# Recognizing a mixed apolar and charged surface on a cyclin

A surface that combines apolar side chains with clusters of carboxylates poses a double problem: a binder must fit the former closely while compensating for any water it strips from the latter. Here such a surface belonged to the G2/mitotic-specific cyclin-A-like protein of Ciona intestinalis, and its partner was a 69-residue minibinder with a helix, a connecting loop and three strands. All structures and binding effects were computed rather than measured, and may be mistaken.

Target sequence: MVYSEAKYQPRKDYLEKQNEISSTMRVKLIDWLIEVQDEYKLQNETLHLAVAYVDRFLSEMSVSRPKLQLLGTTSMFLAAKFEEIYPPDADEFAYVTADTYARSEVLLMERLMLSQFKCTLAVPTTLQFLNIFHKKSNLSEDAKQLSFYLSELALLHDVYLQYSPSVRAAAAISLAVCTLRQAHNCD

Starting binder: VSFEEIVSPWAEILVRAAEYRERRRSRLGFSARLIRERDDRGREIVVVTITRNDGDDDDVLPLILTSSS

Modelled complex:
């Protein structure tokens, strides 16, 4: 997994090279994807994969400002098809954009993304490493749940691109443990 | 690798993330709130508190912060 992390790591500075996409726009996009996840009751891994697909696509392809949300919803569509037993269909991912994009536009973007990824959708995520580390640890259930939450928050800020998924997972666990120990000591 | 070497870079990530998710409930049972304070030397610090959505307000979990000054 660590070796394959490097293969799929997005470029750390890709937002500096995008003509129309800013860090603030990425934050708003990821924040919106969390709301889509809640609306369609998608798994946490689906969210993490979708964000990985957004970052991976933007590392290699310029995207115009009006198409960023299309990239986001299509990334969730791809991630859902990969992870969900009963994924929402393309119509549902067009619908959640308030019909900003037609079903056909979602399907066209999907084809572009699959072409760019060479149909490789199984990429490392922070959540996958969290699950591995949790199995090997003596963490409390509270520490495990808090580490999942901290990892979700970290998706929002593009600085996280400086770190591999395994380092992100280790950081989330370390911070969760520290936070709970501080709370315990105060009691 | 020490706790401080891992956690310190992540505090800024989490502060910035919490600004966009402040008080919004997570499906994971948590929400975050920011409190801006000054330390003993007058530097601005930000405290991110995490609350369990299904518990009392007593479940507040402060995070360690990066000074912006």

Each candidate was made from the current lead, initially the starting binder. Residues belong to the binder unless identified as the target's.

## 1. P9G and R16E

In the helix, Pro9 grazed target Tyr163, and Arg16 rested against target His157. In the P9G/R16E variant, the predicted hold on the target was stronger, and it became the current lead. Gly9 made no lasting contact, while Glu16 added a hydrogen bond to target His157. A carboxylate may suit that imidazole better, although the glycine could also have contributed.

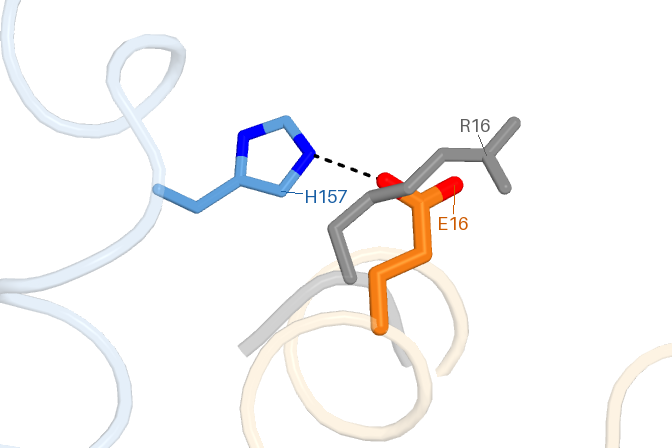
R16E beside target His157, with the old side chain gray, the new one orange and the target blue. Here and below, any dashes link polar atoms that lie close in one sampled model; the description keeps to bonds found in a majority of the models.

## 2. V7E and R21K

Helix residue Val7 lay against target Ala171, Ser174 and Leu175, while Arg21 formed salt bridges with target Asp31 and Glu35. With V7E and R21K, affinity was expected to fall sharply, and the pair was dropped. No reliable pose emerged. Burying a carboxylate was probably costly, and lysine may have bridged two acids less well than arginine.

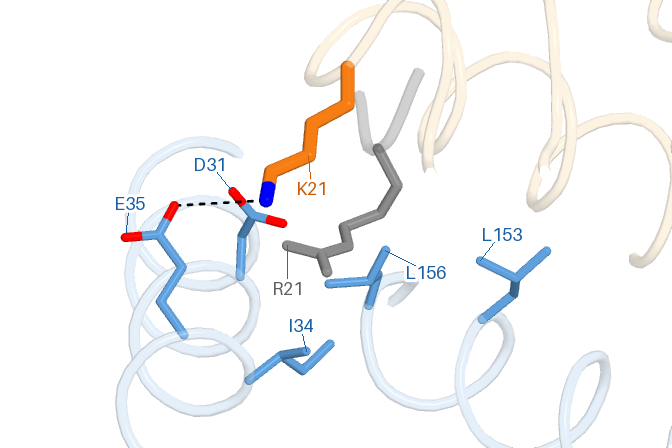
R21K with target Asp31, Ile34, Glu35, Leu153 and Leu156.

## 3. A18W and S26N

Ala18 in the helix brushed target Leu153; Ser26 in the loop touched target Tyr149 and hydrogen-bonded to target Glu152. The computed binding outlook for A18W/S26N was strongly negative, so the current lead stood. The candidate could not be placed with confidence, leaving crowding by the indole or a disturbed hydrogen bond as conjectures.

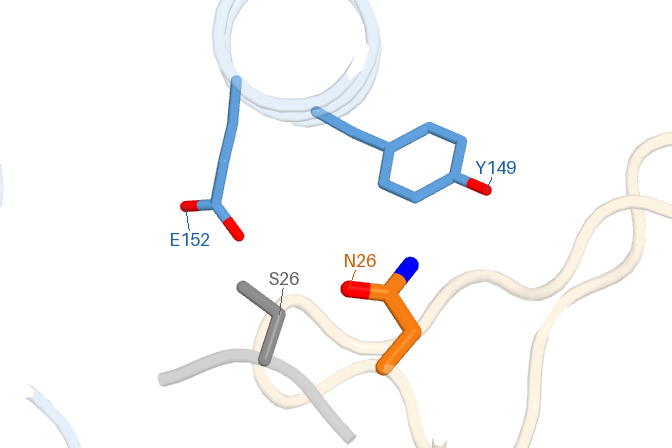
S26N with target Tyr149 and Glu152.

## 4. L14W and A17L

At mid-helix, Leu14 nestled among target Leu150, Leu153, Ala154 and Leu175, and Ala17 met target Leu153. Next to the current lead, the L14W/A17L variant was predicted to bind far worse and was set aside. Its pose was uncertain; enlarging two residues on a closely fitted face probably overfilled the space.

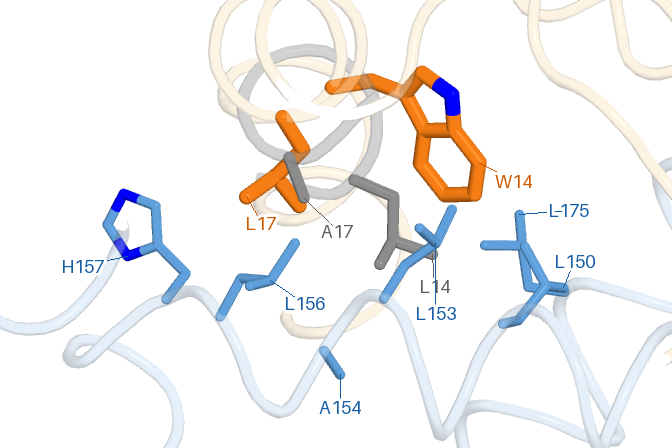
L14W and A17L among target residues including Leu150, Leu153, Ala154 and Leu175.

## 5. R52I and L61D

Arg52, on the second strand, formed a salt bridge with target Asp142, and Leu61, on the third, just reached target Leu180. For modelled binding, R52I/L61D was very harmful and was not kept. No dependable complex resulted. Removing an ion pair and placing charge beside a leucine were both plausible causes.

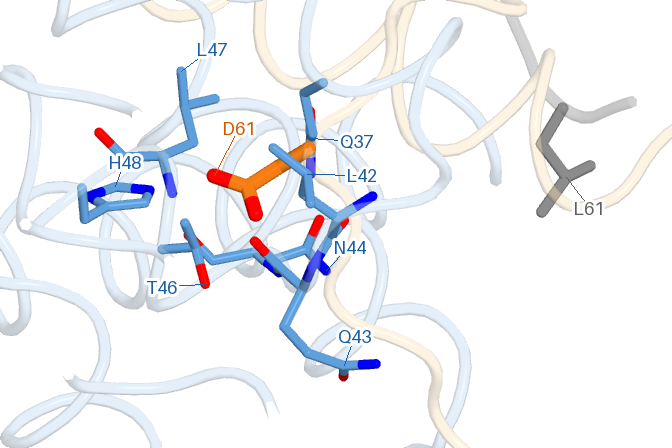
L61D, with the variant laid onto the earlier design's pose and target residues including Gln37, Leu42 and Asn44 drawn.

## 6. V7F and R27M

Val7 adjoined target Ala171, Ser174 and Leu175. Loop residue Arg27 ran along target Gln37, Asp38 and Lys41 and hydrogen-bonded to the backbone of target Leu42. In the V7F/R27M variant, the computed hold was much weaker, and the current lead remained. Phe7 found no stable contact, perhaps being too bulky. Met27 kept the packing but could not donate the hydrogen bond.

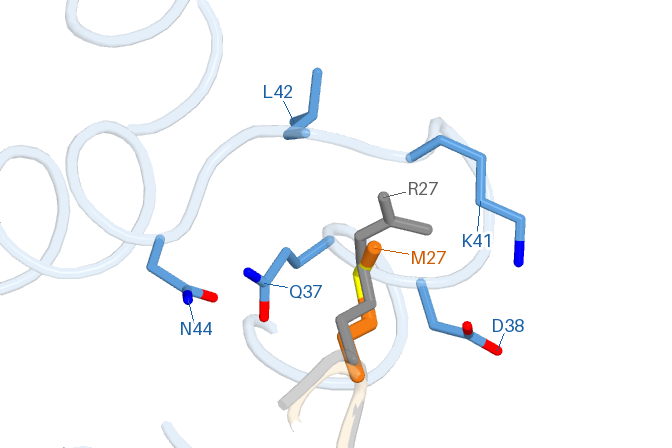
R27M with target Gln37, Asp38, Lys41, Leu42 and Asn44.

## 7. S31Y and L65E

On the strands, Ser31 skimmed target Tyr149 and Leu65 leaned on target Leu175. Given S31Y and L65E, affinity was expected to decrease, and neither was retained. Tyr31 still only skimmed its neighbor, while both Glu65 and Val7 lost hold of target Leu175. Poorer cover of that leucine may explain the decline.

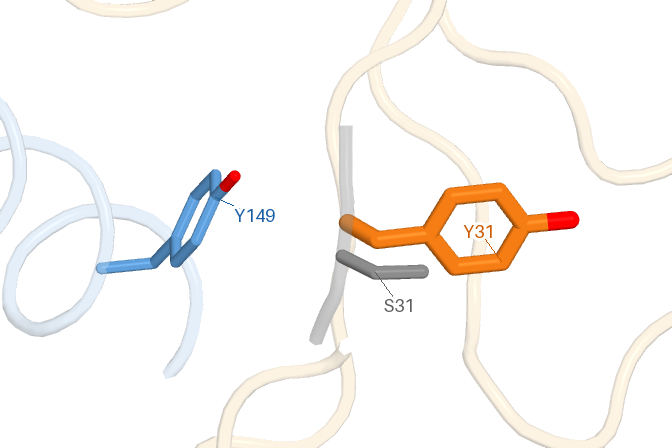
S31Y beside target Tyr149.

## 8. I13L and L63V

Helix residue Ile13 contacted target His157 and Val159; third-strand Leu63 contacted target Leu146 and Thr179. The predicted binding outlook for I13L/L63V was about neutral, leaving the current lead in place. Leu13 additionally reached target Tyr160, whereas Val63 kept only a light touch on target Thr179. Gain and loss may have cancelled.

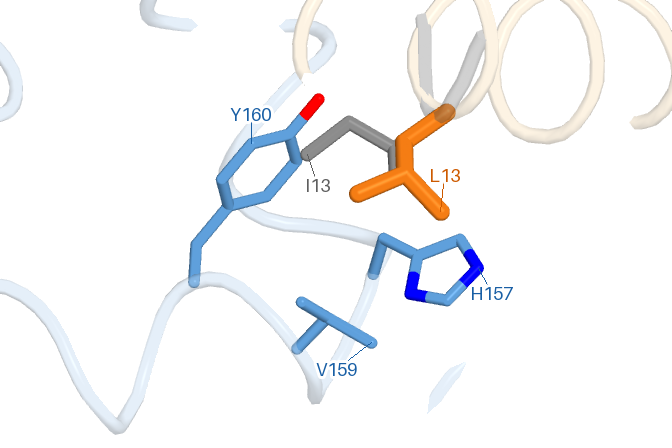
I13L with target His157, Val159 and Tyr160.

## 9. W10F and L61F

Trp10 projected from the helix among target Ala154, Tyr163, Arg168, Ala171 and Ala172, while Leu61 scarcely met target Leu180. Compared with the current lead, the W10F/L61F variant was predicted to bind better, and replaced it. Phe10 kept those neighbors and added target Leu175; Phe61 settled against target Leu180. The smaller ring may have fitted the alanine-lined hollow better, while Phe61 offered more apolar surface than leucine.

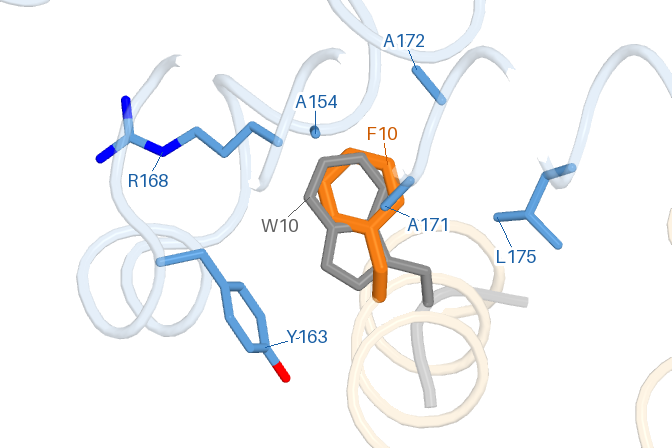
W10F with target Ala154, Tyr163, Arg168, Ala171, Ala172 and Leu175.

## 10. Y20K and R27Q

Tyr20, late in the helix, covered target Val27, Lys28 and Asp31. Arg27 now supplemented its earlier contacts with a salt bridge to target Asp38. For predicted binding, Y20K/R27Q was harmful and was discarded. Lys20 touched target Val27, Asp31 and Leu156, and Gln27 hydrogen-bonded to the backbone of target Gln37 and Leu42. These contacts apparently did not make up for the missing ring and ion pair.

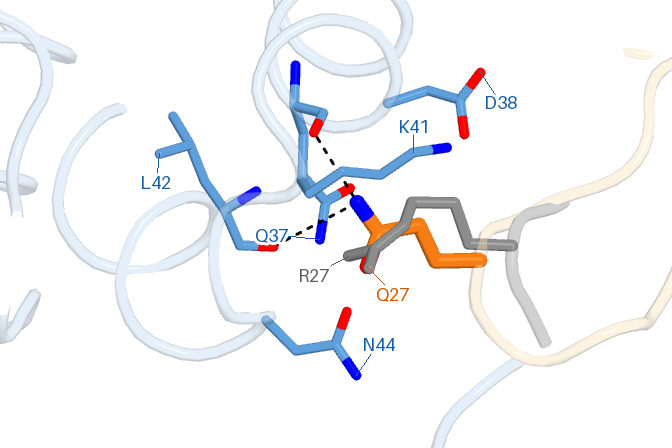
R27Q with target Gln37, Asp38, Lys41, Leu42 and Asn44.

## 11. R27K and A32I

Arg27 engaged target Gln37, Asp38, Lys41 and Leu42, and first-strand Ala32 lightly touched target Tyr149. In the R27K/A32I variant, the modelled hold was far weaker, so the current lead stayed. Lys27 preserved the backbone hydrogen bond but lost the salt bridge, and Ile32 merely grazed target Tyr149 and Leu153. Charge alone may not have replaced the broad guanidinium group, or isoleucine may have hindered the strand's approach.

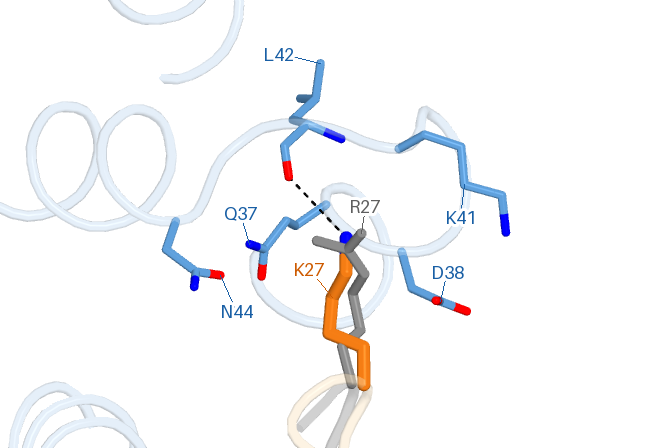
R27K with target Gln37, Asp38, Lys41, Leu42 and Asn44.

## 12. V48I and P62D

Second-strand Val48 had no persistent target contact, and third-strand Pro62 lay on target Ala183. With V48I and P62D, affinity was expected to increase, and both were carried forward. Ile48 stayed off the interface, Asp62 brushed target Thr179 and Gln182, and Ala32 regained a backbone hydrogen bond to target Tyr149. The benefit may have come indirectly, through better seating of the strands.

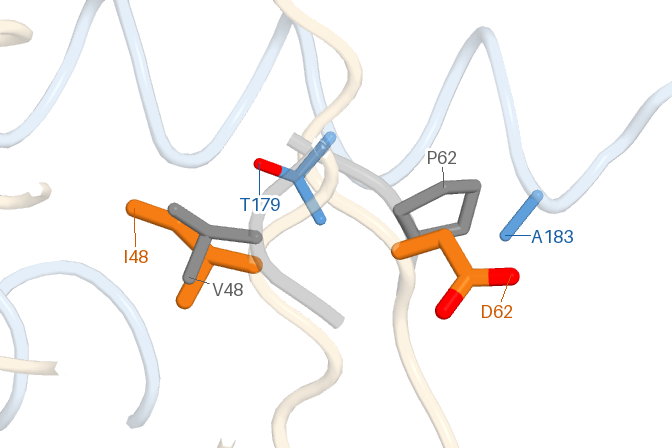
P62D and V48I, with target Thr179 and Ala183.

## 13. R24I and L28F

In the loop, Arg24 paired with target Asp31, and Leu28 sat among target Asn44, Phe148, Tyr149 and Glu152. The computed binding outlook for R24I/L28F was decidedly negative, and the candidate was rejected. Ile24 traded the salt bridge for contact with target Ile34, Phe28 added target Gln145, and Arg27 shifted partners. Lost charge pairing or a displaced loop could have outweighed the added packing.

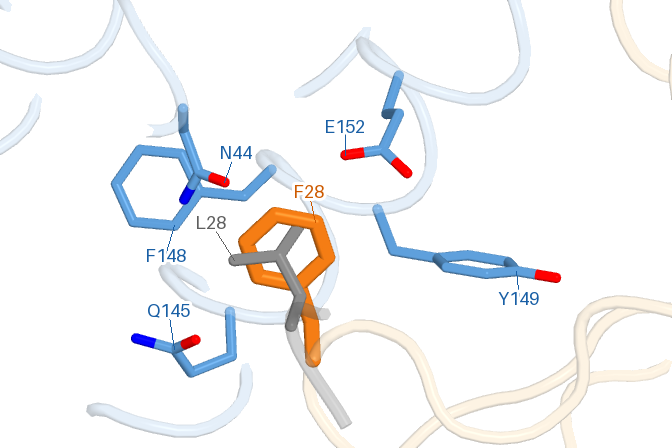
L28F with target Asn44, Gln145, Phe148, Tyr149 and Glu152.

## 14. V47I and N53H

Neither Val47 nor Asn53, both on the second strand, touched the target consistently. Against the current lead, the V47I/N53H variant was predicted to bind better and took its place. The new residues made no steady contact either, so the contacts did not explain the gain.

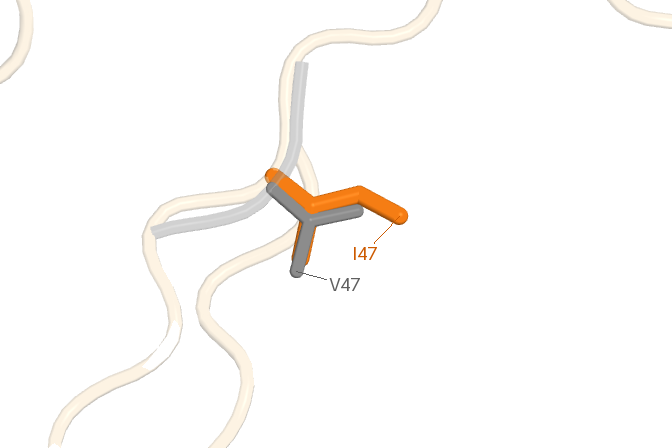
V47I, with no target residue close enough to be drawn.

## 15. E16R and L63A

Glu16 hydrogen-bonded to target His157, and Leu63 rested on target Leu175 and Thr179. For computed binding, E16R/L63A was detrimental and was not adopted. Arg16 touched the histidine without the hydrogen bond, and Ala63 no longer reached the leucine. This agreed with candidate 1 in suggesting a preference for glutamate, though lost packing could also have mattered.

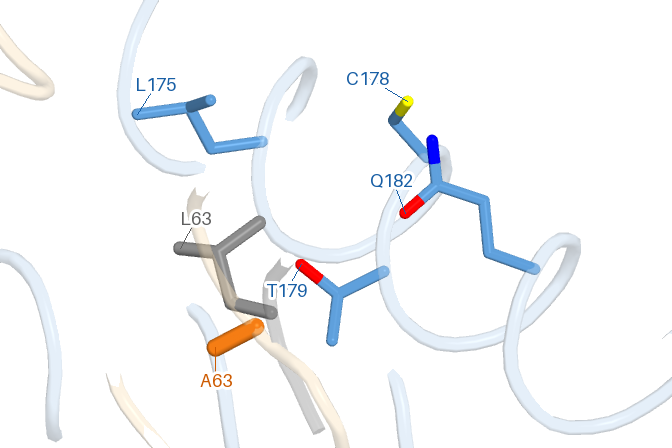
L63A with target Leu175, Cys178, Thr179 and Gln182.

## 16. V1M and E4R

Near the amino terminus, Val1 and Glu4 had no regular target partners. In the V1M/E4R variant, the predicted hold was essentially unchanged, and the current lead was kept. Met1 glanced off target Tyr163 and Arg4 remained unengaged, suggesting that both positions were peripheral.

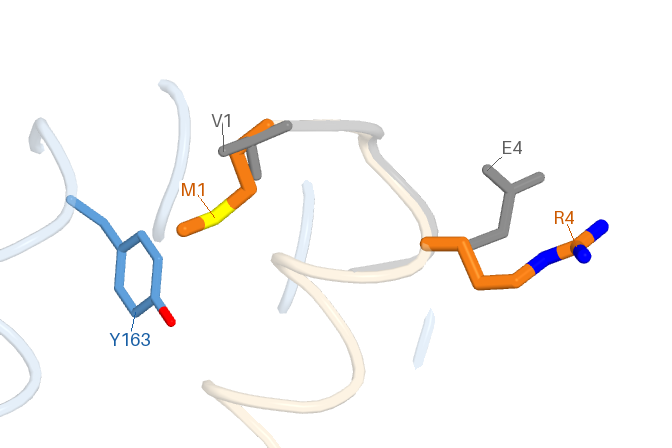
E4R and V1M, with target Tyr163.

## 17. F10W and R52K

Phe10 lay among target Ala154, Arg168, Ala171, Ala172 and Leu175. Arg52 made a salt bridge to target Asp142 and a hydrogen bond to target Gln145. With F10W and R52K, affinity was expected to drop steeply, and the pair was rejected. Both new residues kept those interactions, and Trp10 added target Tyr163. However, Ala11 lost target Leu175, Phe61 lost target Leu146, and Asp59 approached the like-charged target Asp142. A subtly altered fit may have been responsible, though the contacts hardly accounted for so large a loss.

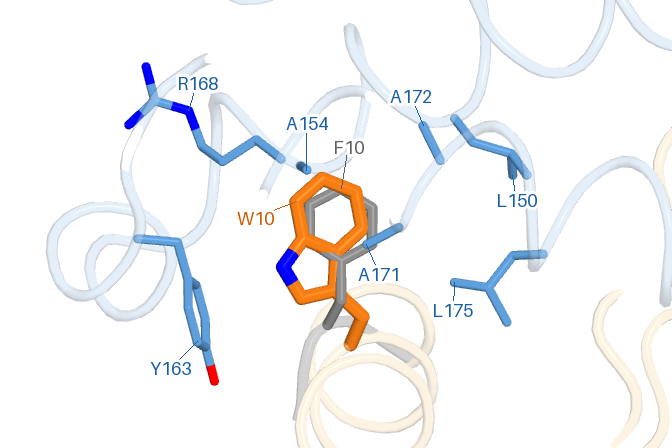
F10W among target residues including Ala154, Tyr163, Arg168, Ala171 and Leu175.

## What this target asks of a binder

The best design was candidate 14, predicted to bind far better than the start. It carried P9G, W10F, R16E, V47I, V48I, N53H, L61F and P62D.

Final binder: VSFEEIVSGFAEILVEAAEYRERRRSRLGFSARLIRERDDRGREIVIITITRHDGDDDDVFDLILTSSS

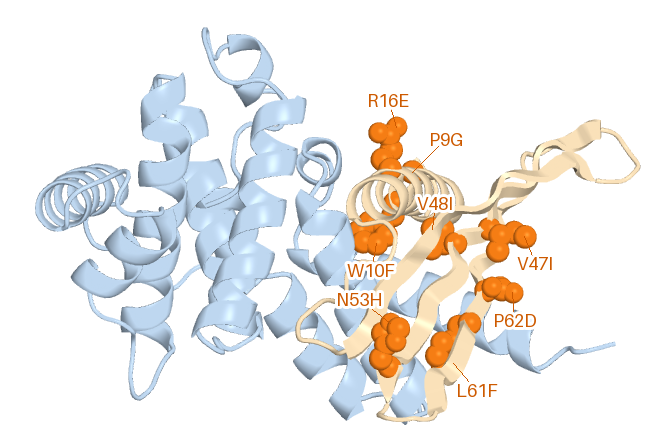
The final complex, with the target pale blue, the binder pale orange and side chains that differ from the start as orange spheres.

Because substitutions came in pairs, preferences at single positions remain inferences. The predictions favored a closely sized apolar helix face, with Val7, Phe10, Leu14 and Ala17 covering the patch around target Leu153, Ala154, Ala171 and Leu175, and isoleucine or leucine at position 13. On the strands, Phe61 and Leu63 extended this cover, while Phe30 and Ile50, never varied, lay over target Leu146 and Tyr149.

Around that core, the predictions favored arginines at 21, 24 and 52 facing target Asp31, Glu35 and Asp142, and Arg27 reaching the backbone of target Leu42. They also favored hydrogen bonds from Glu16 to target His157 and from Ser26 to target Glu152, together with packing by Tyr20 and Leu28. Strand positions with little direct contact offered further gains.

The models argued against replacing those arginines, even with lysine, against acids at apolar positions 7, 61 and 65, and against added bulk on the helix's contact face. Extra contacts alone did not ensure better predicted binding.